# Editing an antibody against an AlpA family regulator

The target was an AlpA family transcriptional regulator from Pseudomonadaceae, possibly one domain of it: MAAHTNPVQLPRRFIKLAQVKEYTSLSTSEIYRRIAAGTFPKQVKLGPKSSCFVESEVLAWCEQMAAQREVA

The starting binder was an antibody Fv: VH: QVQLVESGGGVVQPGRSLRLSCAASGFTFSKNLMHWIRQSPGKGLEWVAIIMRSLGLTYYADSVKGRFTISRDNSKNTLYLQMNSLRAEDTAVYYCAKNLQKPGFFTFTMDVWGQGTTVTVSS VL: DIQMTQSPSTLSTSVGDRVTITCRASQSVYDRLAWYQQKPGKAPKLLIYKASSLESGVPSRFSGSGSGTEFTLTISSLQPDDFATYYCQQSLQGITFGQGTKLEIK

A model of the two together, with the target as the first chain:
């Protein structure tokens, strides 16, 4: 049984900042600081006044940060 | 030297199961995202599945969802693909691959591939 | 799904030529585009990631450009070792490959 092994179904290609904060436990200012430094996935523009994040990239960032930081 | 070696391919009848293995060496397996990709003459390259570092976080191509299960054993540096309810269209060379790991890189690209193992599903 | 379409399907060319291969996405993939080289009987080899970044150990005659829906792989002066099939791959949503471009000796 492979239930729950694919929590991200394809219709949720993009996520908003609130979901990013939930996945990463980072503050808004920390997310944008890391984007500016090139150490976090930058947002993409959906429309003139709308930006989002690619969910798979945010999750990959989470996995890469855990691998680099050594869990206590 | 980073190396990936697949095994477990073979000829099976439709509806049967196979389990593929991918032995990894030359890198820290437990810290890397891993993929299965397959290639057939009719369909070319087709991504099959990814497993993240964390247990239980996996993604599948729609064509295999519910039939295939990707898993890993970090203590053995081994990636697996359990393939159930095999169909003729699953016939392909199956590659395991390591995701590219670089500072500032956050998307899915396969930098090291194994040599492949052949799966043939025919009556 | 995001479909990736390569052109041409086959390209006949000579050593020393400048070669350009095109990859088009059915919708914007931004810069989430990779290029691979595959020789017969071998697995694909990564050439370019993030649309234009050259992977370590790949000769500088290879370059990638483009963003959004249209991308190119360029080989500035073709060498004998470069006759192969080339694939593009997007990773914005899911992972899909182009159908390939076979580069043949003229």
């Amino acid at each position: 049984m492979a239930a729950h092994t694919n929590p991200v179904q394809l219709p949720r290609r993009f996520i908003k900042l609130a979901q990013v904060k939930e996945y990463t436990s980072l503050s808004t200012s920390e997310i944008y600081r890391r984007i500016a430094a090139g150490t976090f996935p930058k947002q993409v523009k959906l429309g003139p006044k709308s930006s989002c994040f690619v969910e798979s990239e945010v999750l990959a960032w989470c996995e890469q940060m855990a691998a680099q930081r050594e869990v206590a | 030297q980073v190396q990936l070696v697949e095994s477990g391919g073979g000829v099976v009848q439709p509806g049967r199961s196979l389990r593929l293995s991918c032995a990894a060496s030359g890198f820290t397996f437990s810290k890397n995202l891993m993929h299965w990709i397959r290639q057939s003459p009719g369909k070319g390259l087709e991504w099959v599945a990814i497993i993240m570092r964390s247990l239980g976080l996996t993604y599948y191509a729609d064509s295999v969802k519910g039939r295939f299960t990707i898993s890993r054993d970090n203590s053995k540096n081994t990636l697996y693909l359990q393939m159930n309810s095999l169909r003729a269209e699953d016939t392909a060379v199956y590659y395991c691959a390591k995701n590219l790991q670089k500072p500032g890189f956050f998307t899915f690209t396969m930098d090291v591939w194994g040599q492949g193992t052949t799966v043939t599903v025919s009556s | 799904d995001i479909q990736m379409t390569q052109s041409p399907s086959t390209l006949s060319t000579s050593v020393g030529d400048r070669v350009t291969i095109t990859c088009r996405a059915s919708q914007s993939v931004y810069d989430r585009l990779a290029w691979y080289q595959q020789k017969p009987g071998k697995a694909p080899k990564l050439l370019i990631y993030k649309a234009s970044s050259l992977e370590s150990g790949v000769p500088s005659r290879f370059s990638g450009s483009g963003s959004g829906t249209e991308f190119t792989l360029t080989i500035s002066s073709l060498q004998p070792d470069d006759f192969a099939t080339y694939y593009c791959q997007q990773s914005l949503q899911g992972i899909t490959f182009g159908q390939g471009t076979k580069l043949e000796i003229k």

Antibody residues carry the prefix H: or L: for the heavy or light chain and are numbered sequentially along each. Residues without a prefix belong to the target.

The site centred on a helix bearing S56, E57, A60, W61, E63 and A67, a mix of acidic and nonpolar surfaces. It extended to the loop around V8 and the strand around V44. All structures and outcomes here came from a model that predicts structure, and real binding may differ.

## CDR-H1, CDR-H2 and the helix

The first step was H:T58K, at a CDR-H2 threonine that only grazed N6. It came out level with the starting design in the prediction and was not kept. The lysine found no lasting partner, suggesting that this position contributed little.

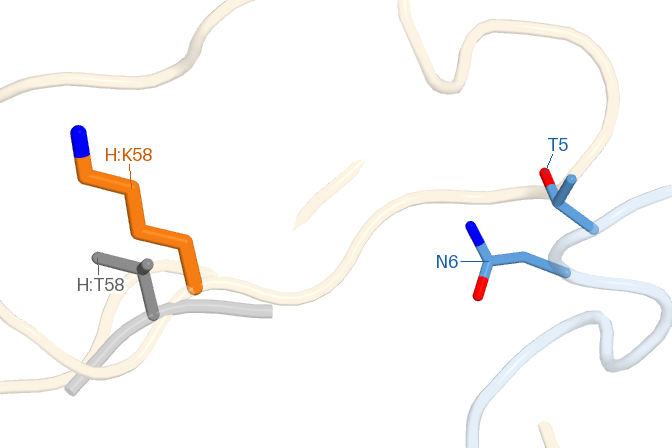
H:T58K near target T5 and N6, with the old side chain in gray, the new one in orange and target residues in blue. Dashes in these pictures mark polar contacts in a single prediction; only those that persist from model to model count as bonds in the text.

Next, H:L33M replaced a CDR-H1 leucine that just reached A60. The edit was expected to help, and this design became the current lead. Methionine packed against A60, perhaps because its flexible, unbranched chain could approach the small alanine more closely. The pose also shifted: H:W47 met L10, and H:R53 gained packing on Q64 and a hydrogen bond to the A60 backbone, while H:K31 left A67. The benefit may have come partly from this resettling.

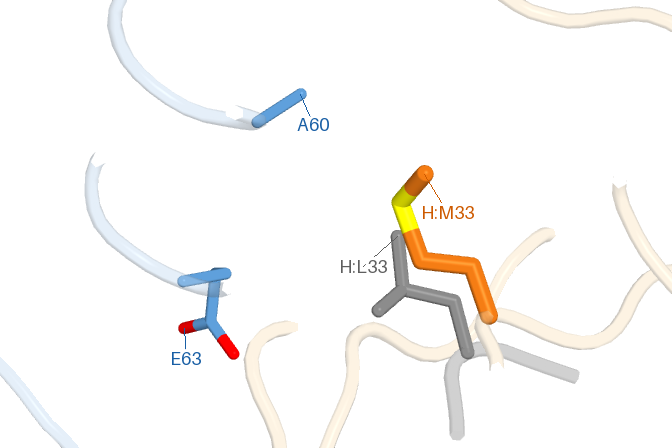
H:L33M beside target A60 and E63.

## CDR-H3 and the light chain loops

H:G104L added a side chain to a CDR-H3 glycine that brushed G38. It came out behind the current lead in the prediction. Although the leucine packed on G38, H:R53 lost its hydrogen bond to A60. The added bulk, or the loss of glycine's backbone freedom, may have disturbed the wider fit.

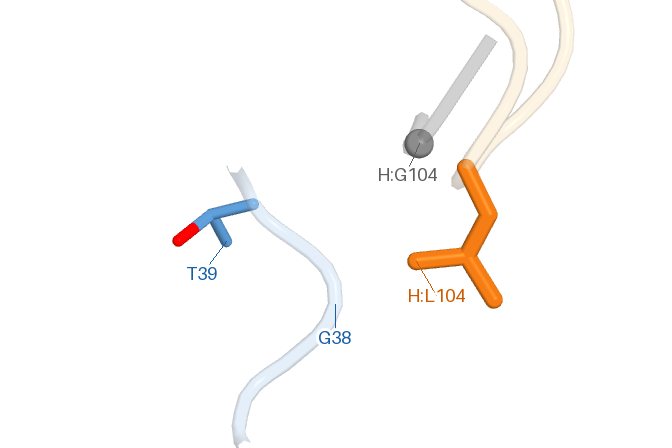
H:G104L next to target G38 and T39.

In CDR-L1, L:R32Y replaced an arginine that formed a salt bridge with E57. This was expected to hurt badly, and the antibody could no longer be placed on the target with confidence. Tyrosine is large and can form hydrogen bonds, but it lacks the positive charge that probably suited the glutamate.

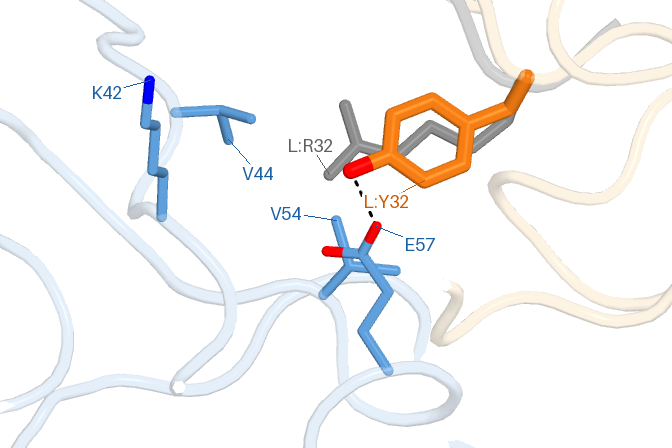
L:R32Y among target K42, V44, V54 and E57.

L:Y30G changed a nearby tyrosine that lay against V44 and K45 and hydrogen-bonded to the K45 backbone. The design fell far behind in the prediction, with no reliable pose. Glycine offers neither a ring to cover the strand nor a hydroxyl to bond with it, and either loss could have mattered.

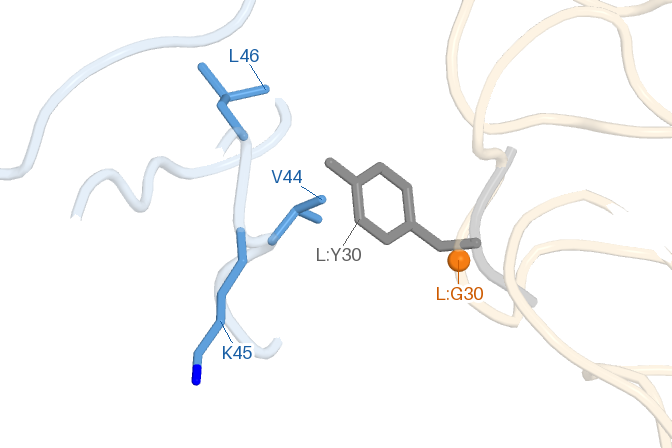
L:Y30G alongside target V44, K45 and L46.

H:F108T exchanged a CDR-H3 phenylalanine that rested on L10 and S56. The edit was expected to hurt. Threonine held no steady contact, and the H:R53 bond to A60 disappeared, as did the packing of H:L55 on A66 and L:Y30 on K45. The short side chain probably could not span the gap that the ring had filled.

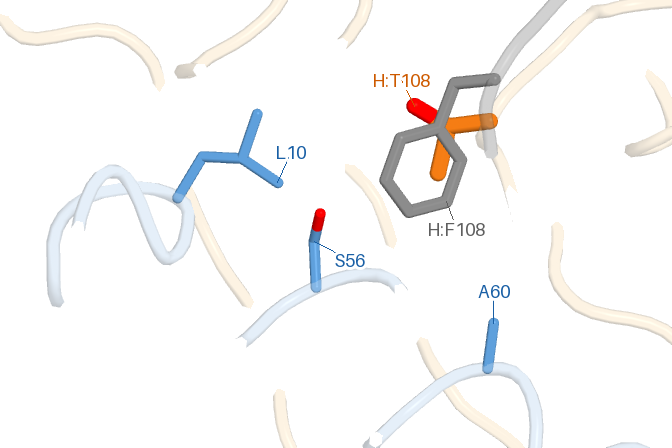
H:F108T with target L10, S56 and A60.

In CDR-L3, L:Q93Y replaced a glutamine that packed on R12 and hydrogen-bonded to its backbone. The prediction put it behind the current lead. Tyrosine packed on F14 instead, and L:L92 reached V54, but H:R53 lost its bond to A60 and H:L55 lost its hold on E63. The new nonpolar packing apparently did not repay the lost hydrogen bonds.

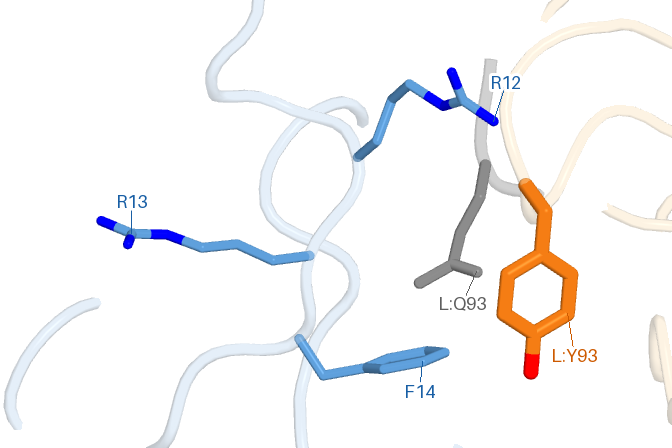
L:Q93Y near target R12, R13 and F14.

L:I95G, in the same loop, altered an isoleucine that sat against L10. It came out far behind, and the prediction offered no trustworthy arrangement of the complex. Isoleucine and leucine can shield each other from water, so removing the side chain likely opened a hole in a hydrophobic patch.

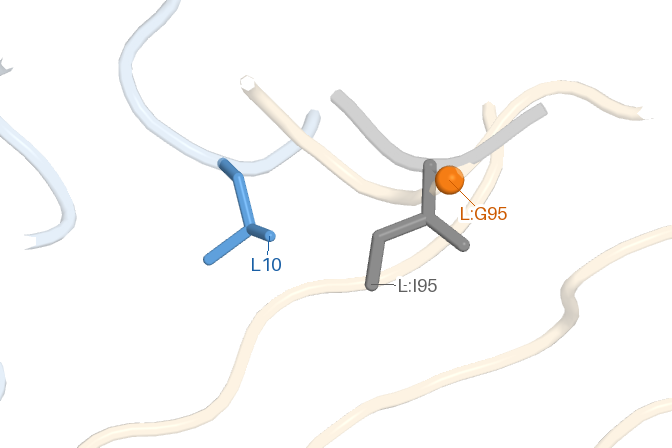
L:I95G opposite target L10.

## Around the glutamates E63 and E57

The current lead still carried only H:L33M when H:G56K changed a CDR-H2 glycine that skimmed E63. The predicted result was a tie, and the edit was not kept. Lysine made no stable contact. Elsewhere, H:R53 traded A60 and Q64 for packing and a salt bridge with E70, the H:F105 backbone bonded to Q64, and H:W47 left L10. These gains and losses may have cancelled.

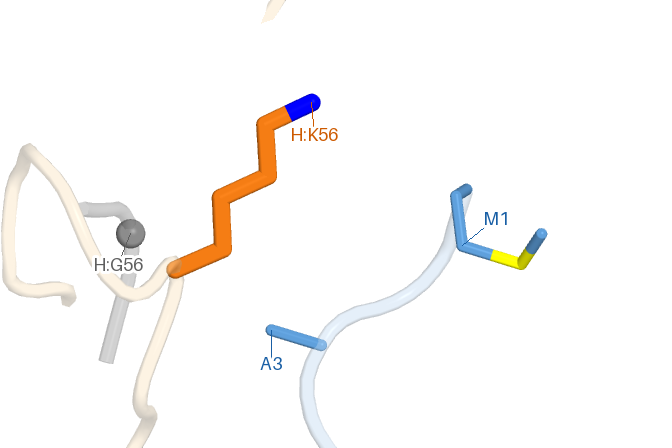
H:G56K with target M1 and A3.

H:L55I replaced the neighbouring leucine, which packed on E63 and A66 and bonded to E63 through its backbone. It was expected to make little difference, so the current lead stood. Isoleucine scarcely reached E63, and H:R53 lost its contacts with A60 and Q64. New contacts from H:K31 to A67 and from the H:F105 backbone to Q64 possibly compensated.

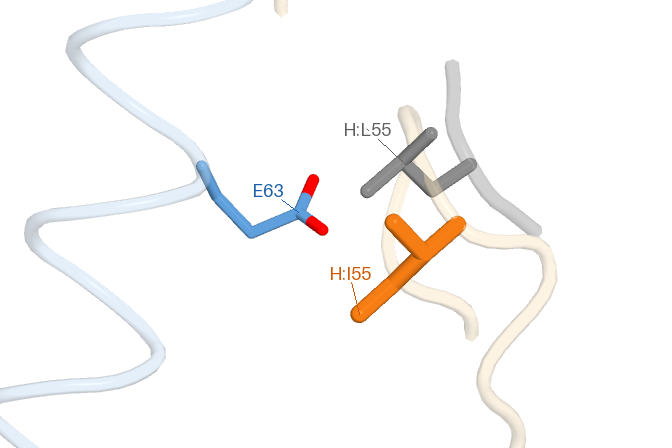
H:L55I near target E63, with the old binder laid onto the new pose.

H:L55F put a ring in place of that same leucine beside E63 and A66. This also came out level in the prediction and was set aside. Phenylalanine had no consistent partner, H:F106 gained packing on Q64, and H:R53 lost its bond to A60. Together, the two edits suggested that the leucine's contacts were dispensable.

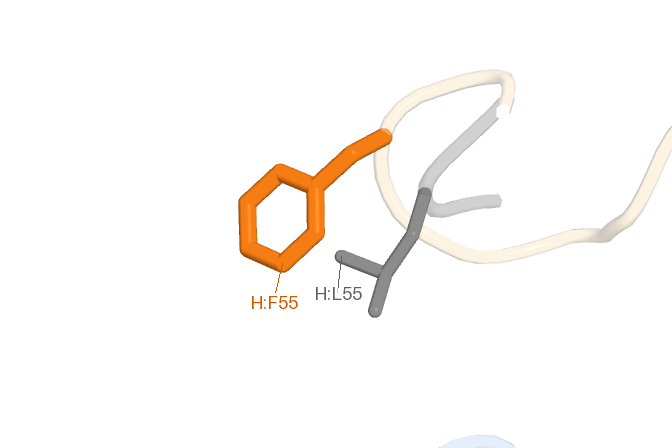
H:L55F, with the old binder laid onto the new pose and no target residue close enough to draw.

L:R32N put a small amide in place of the arginine paired with E57. The design landed far behind in the prediction, with its pose uncertain. Neither an aromatic nor a small polar residue had stood in for arginine, which pointed to a need for its charge, its reach or both.

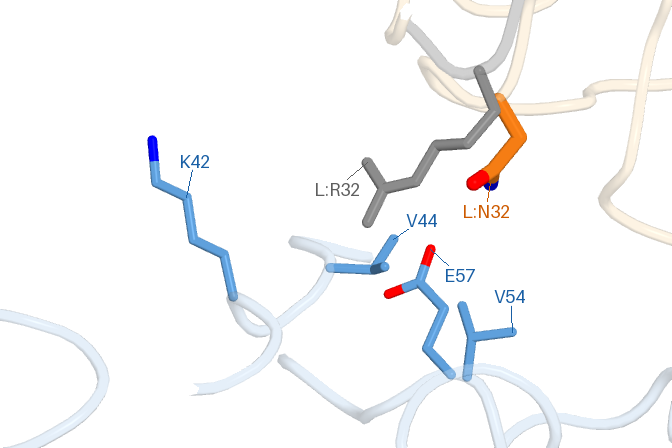
L:R32N among target K42, V44, V54 and E57.

H:S54L changed a CDR-H2 serine in faint contact with E63, A66, A67 and E70. It was expected neither to help nor to hurt, and serine stayed. Leucine packed on A66 and A67 and made a backbone hydrogen bond to E63, while H:K65 met P7. The contacts did not explain why these additions brought no gain.

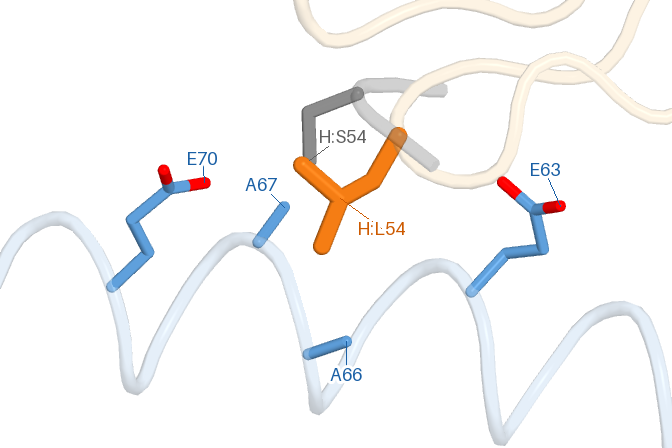
H:S54L beside target E63, A66, A67 and E70.

## CDR-H3 against the helix

H:F106L replaced a phenylalanine nestled among T39, F40, P41, E57 and W61. The edit was expected to hurt greatly, and no dependable pose emerged. Since leucine is also hydrophobic, this pocket between loop and helix probably required the size and flat face of a ring.

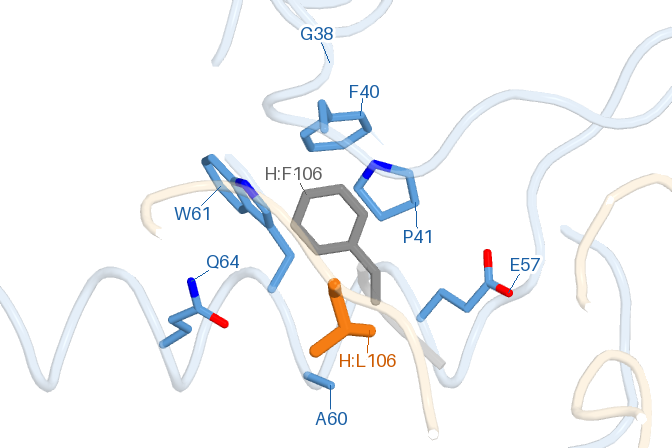
H:F106L amid target residues including F40, P41, E57 and W61.

H:T107Y changed the adjacent threonine, which packed on E57. It came out ahead in the prediction and joined H:L33M in the current lead. Tyrosine still packed on E57, while H:W47 lost touch with L10. A ring may have covered the glutamate's carbon chain more fully, but the contacts alone did not account for the gain.

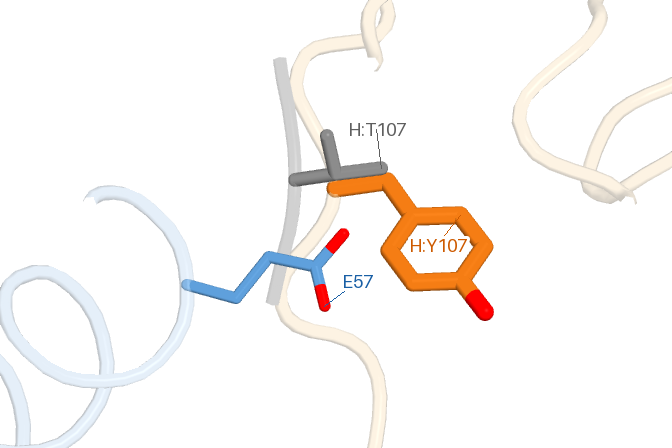
H:T107Y next to target E57.

H:F108Y added a hydroxyl to the phenylalanine that, in this lead, packed on S56. It was expected to help and was carried forward. Tyrosine packed on L10, S56 and A60 and hydrogen-bonded to the S56 backbone. Set beside H:F108T, this suggested that a hydroxyl was useful here when a ring filled the space and carried it to a partner.

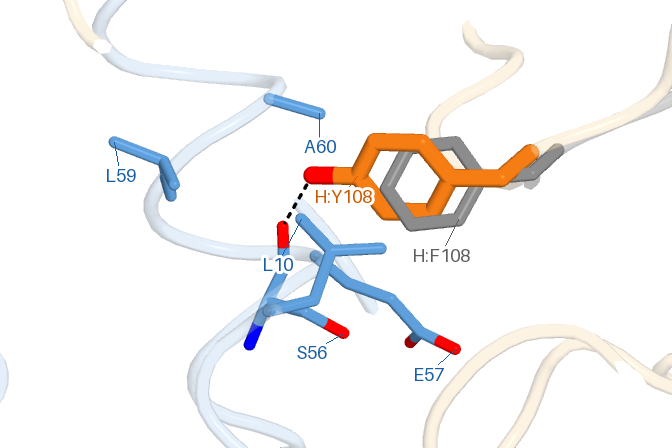
H:F108Y with target L10, S56, E57, L59 and A60.

## The whole interface

The best design combined H:L33M, H:T107Y and H:F108Y: VH: QVQLVESGGGVVQPGRSLRLSCAASGFTFSKNMMHWIRQSPGKGLEWVAIIMRSLGLTYYADSVKGRFTISRDNSKNTLYLQMNSLRAEDTAVYYCAKNLQKPGFFYYTMDVWGQGTTVTVSS VL: DIQMTQSPSTLSTSVGDRVTITCRASQSVYDRLAWYQQKPGKAPKLLIYKASSLESGVPSRFSGSGSGTEFTLTISSLQPDDFATYYCQQSLQGITFGQGTKLEIK

It came out far ahead of the start in the prediction, although confidence in its modelled interface was only moderate.

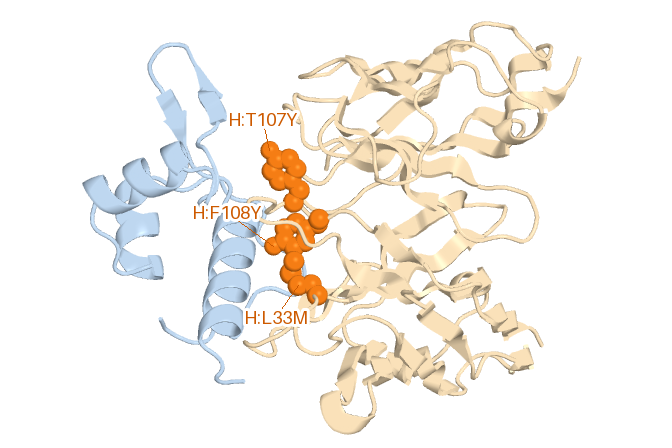
The final complex, with the target in pale blue, the binder in pale orange and the side chains changed from the start as orange spheres.

The predictions favored an aromatic CDR-H3 against the target helix: phenylalanine at H:106 beside P41 and W61, tyrosine at H:107 over E57, and tyrosine at H:108 reaching the S56 backbone. They also favored methionine at H:33 against A60. In the light chain, they preferred arginine at L:32 to pair with E57, tyrosine at L:30 along V44 and K45, glutamine at L:93 for the R12 backbone, and isoleucine at L:95 against L10.

The predictions argued against shrinking the side chains at H:106, H:108, L:30 or L:95, removing the charge at L:32, or adding bulk at H:104 or L:93. CDR-H2 positions H:54, H:55, H:56 and H:58 tolerated the edits tried but offered no predicted gain, even when new contacts appeared.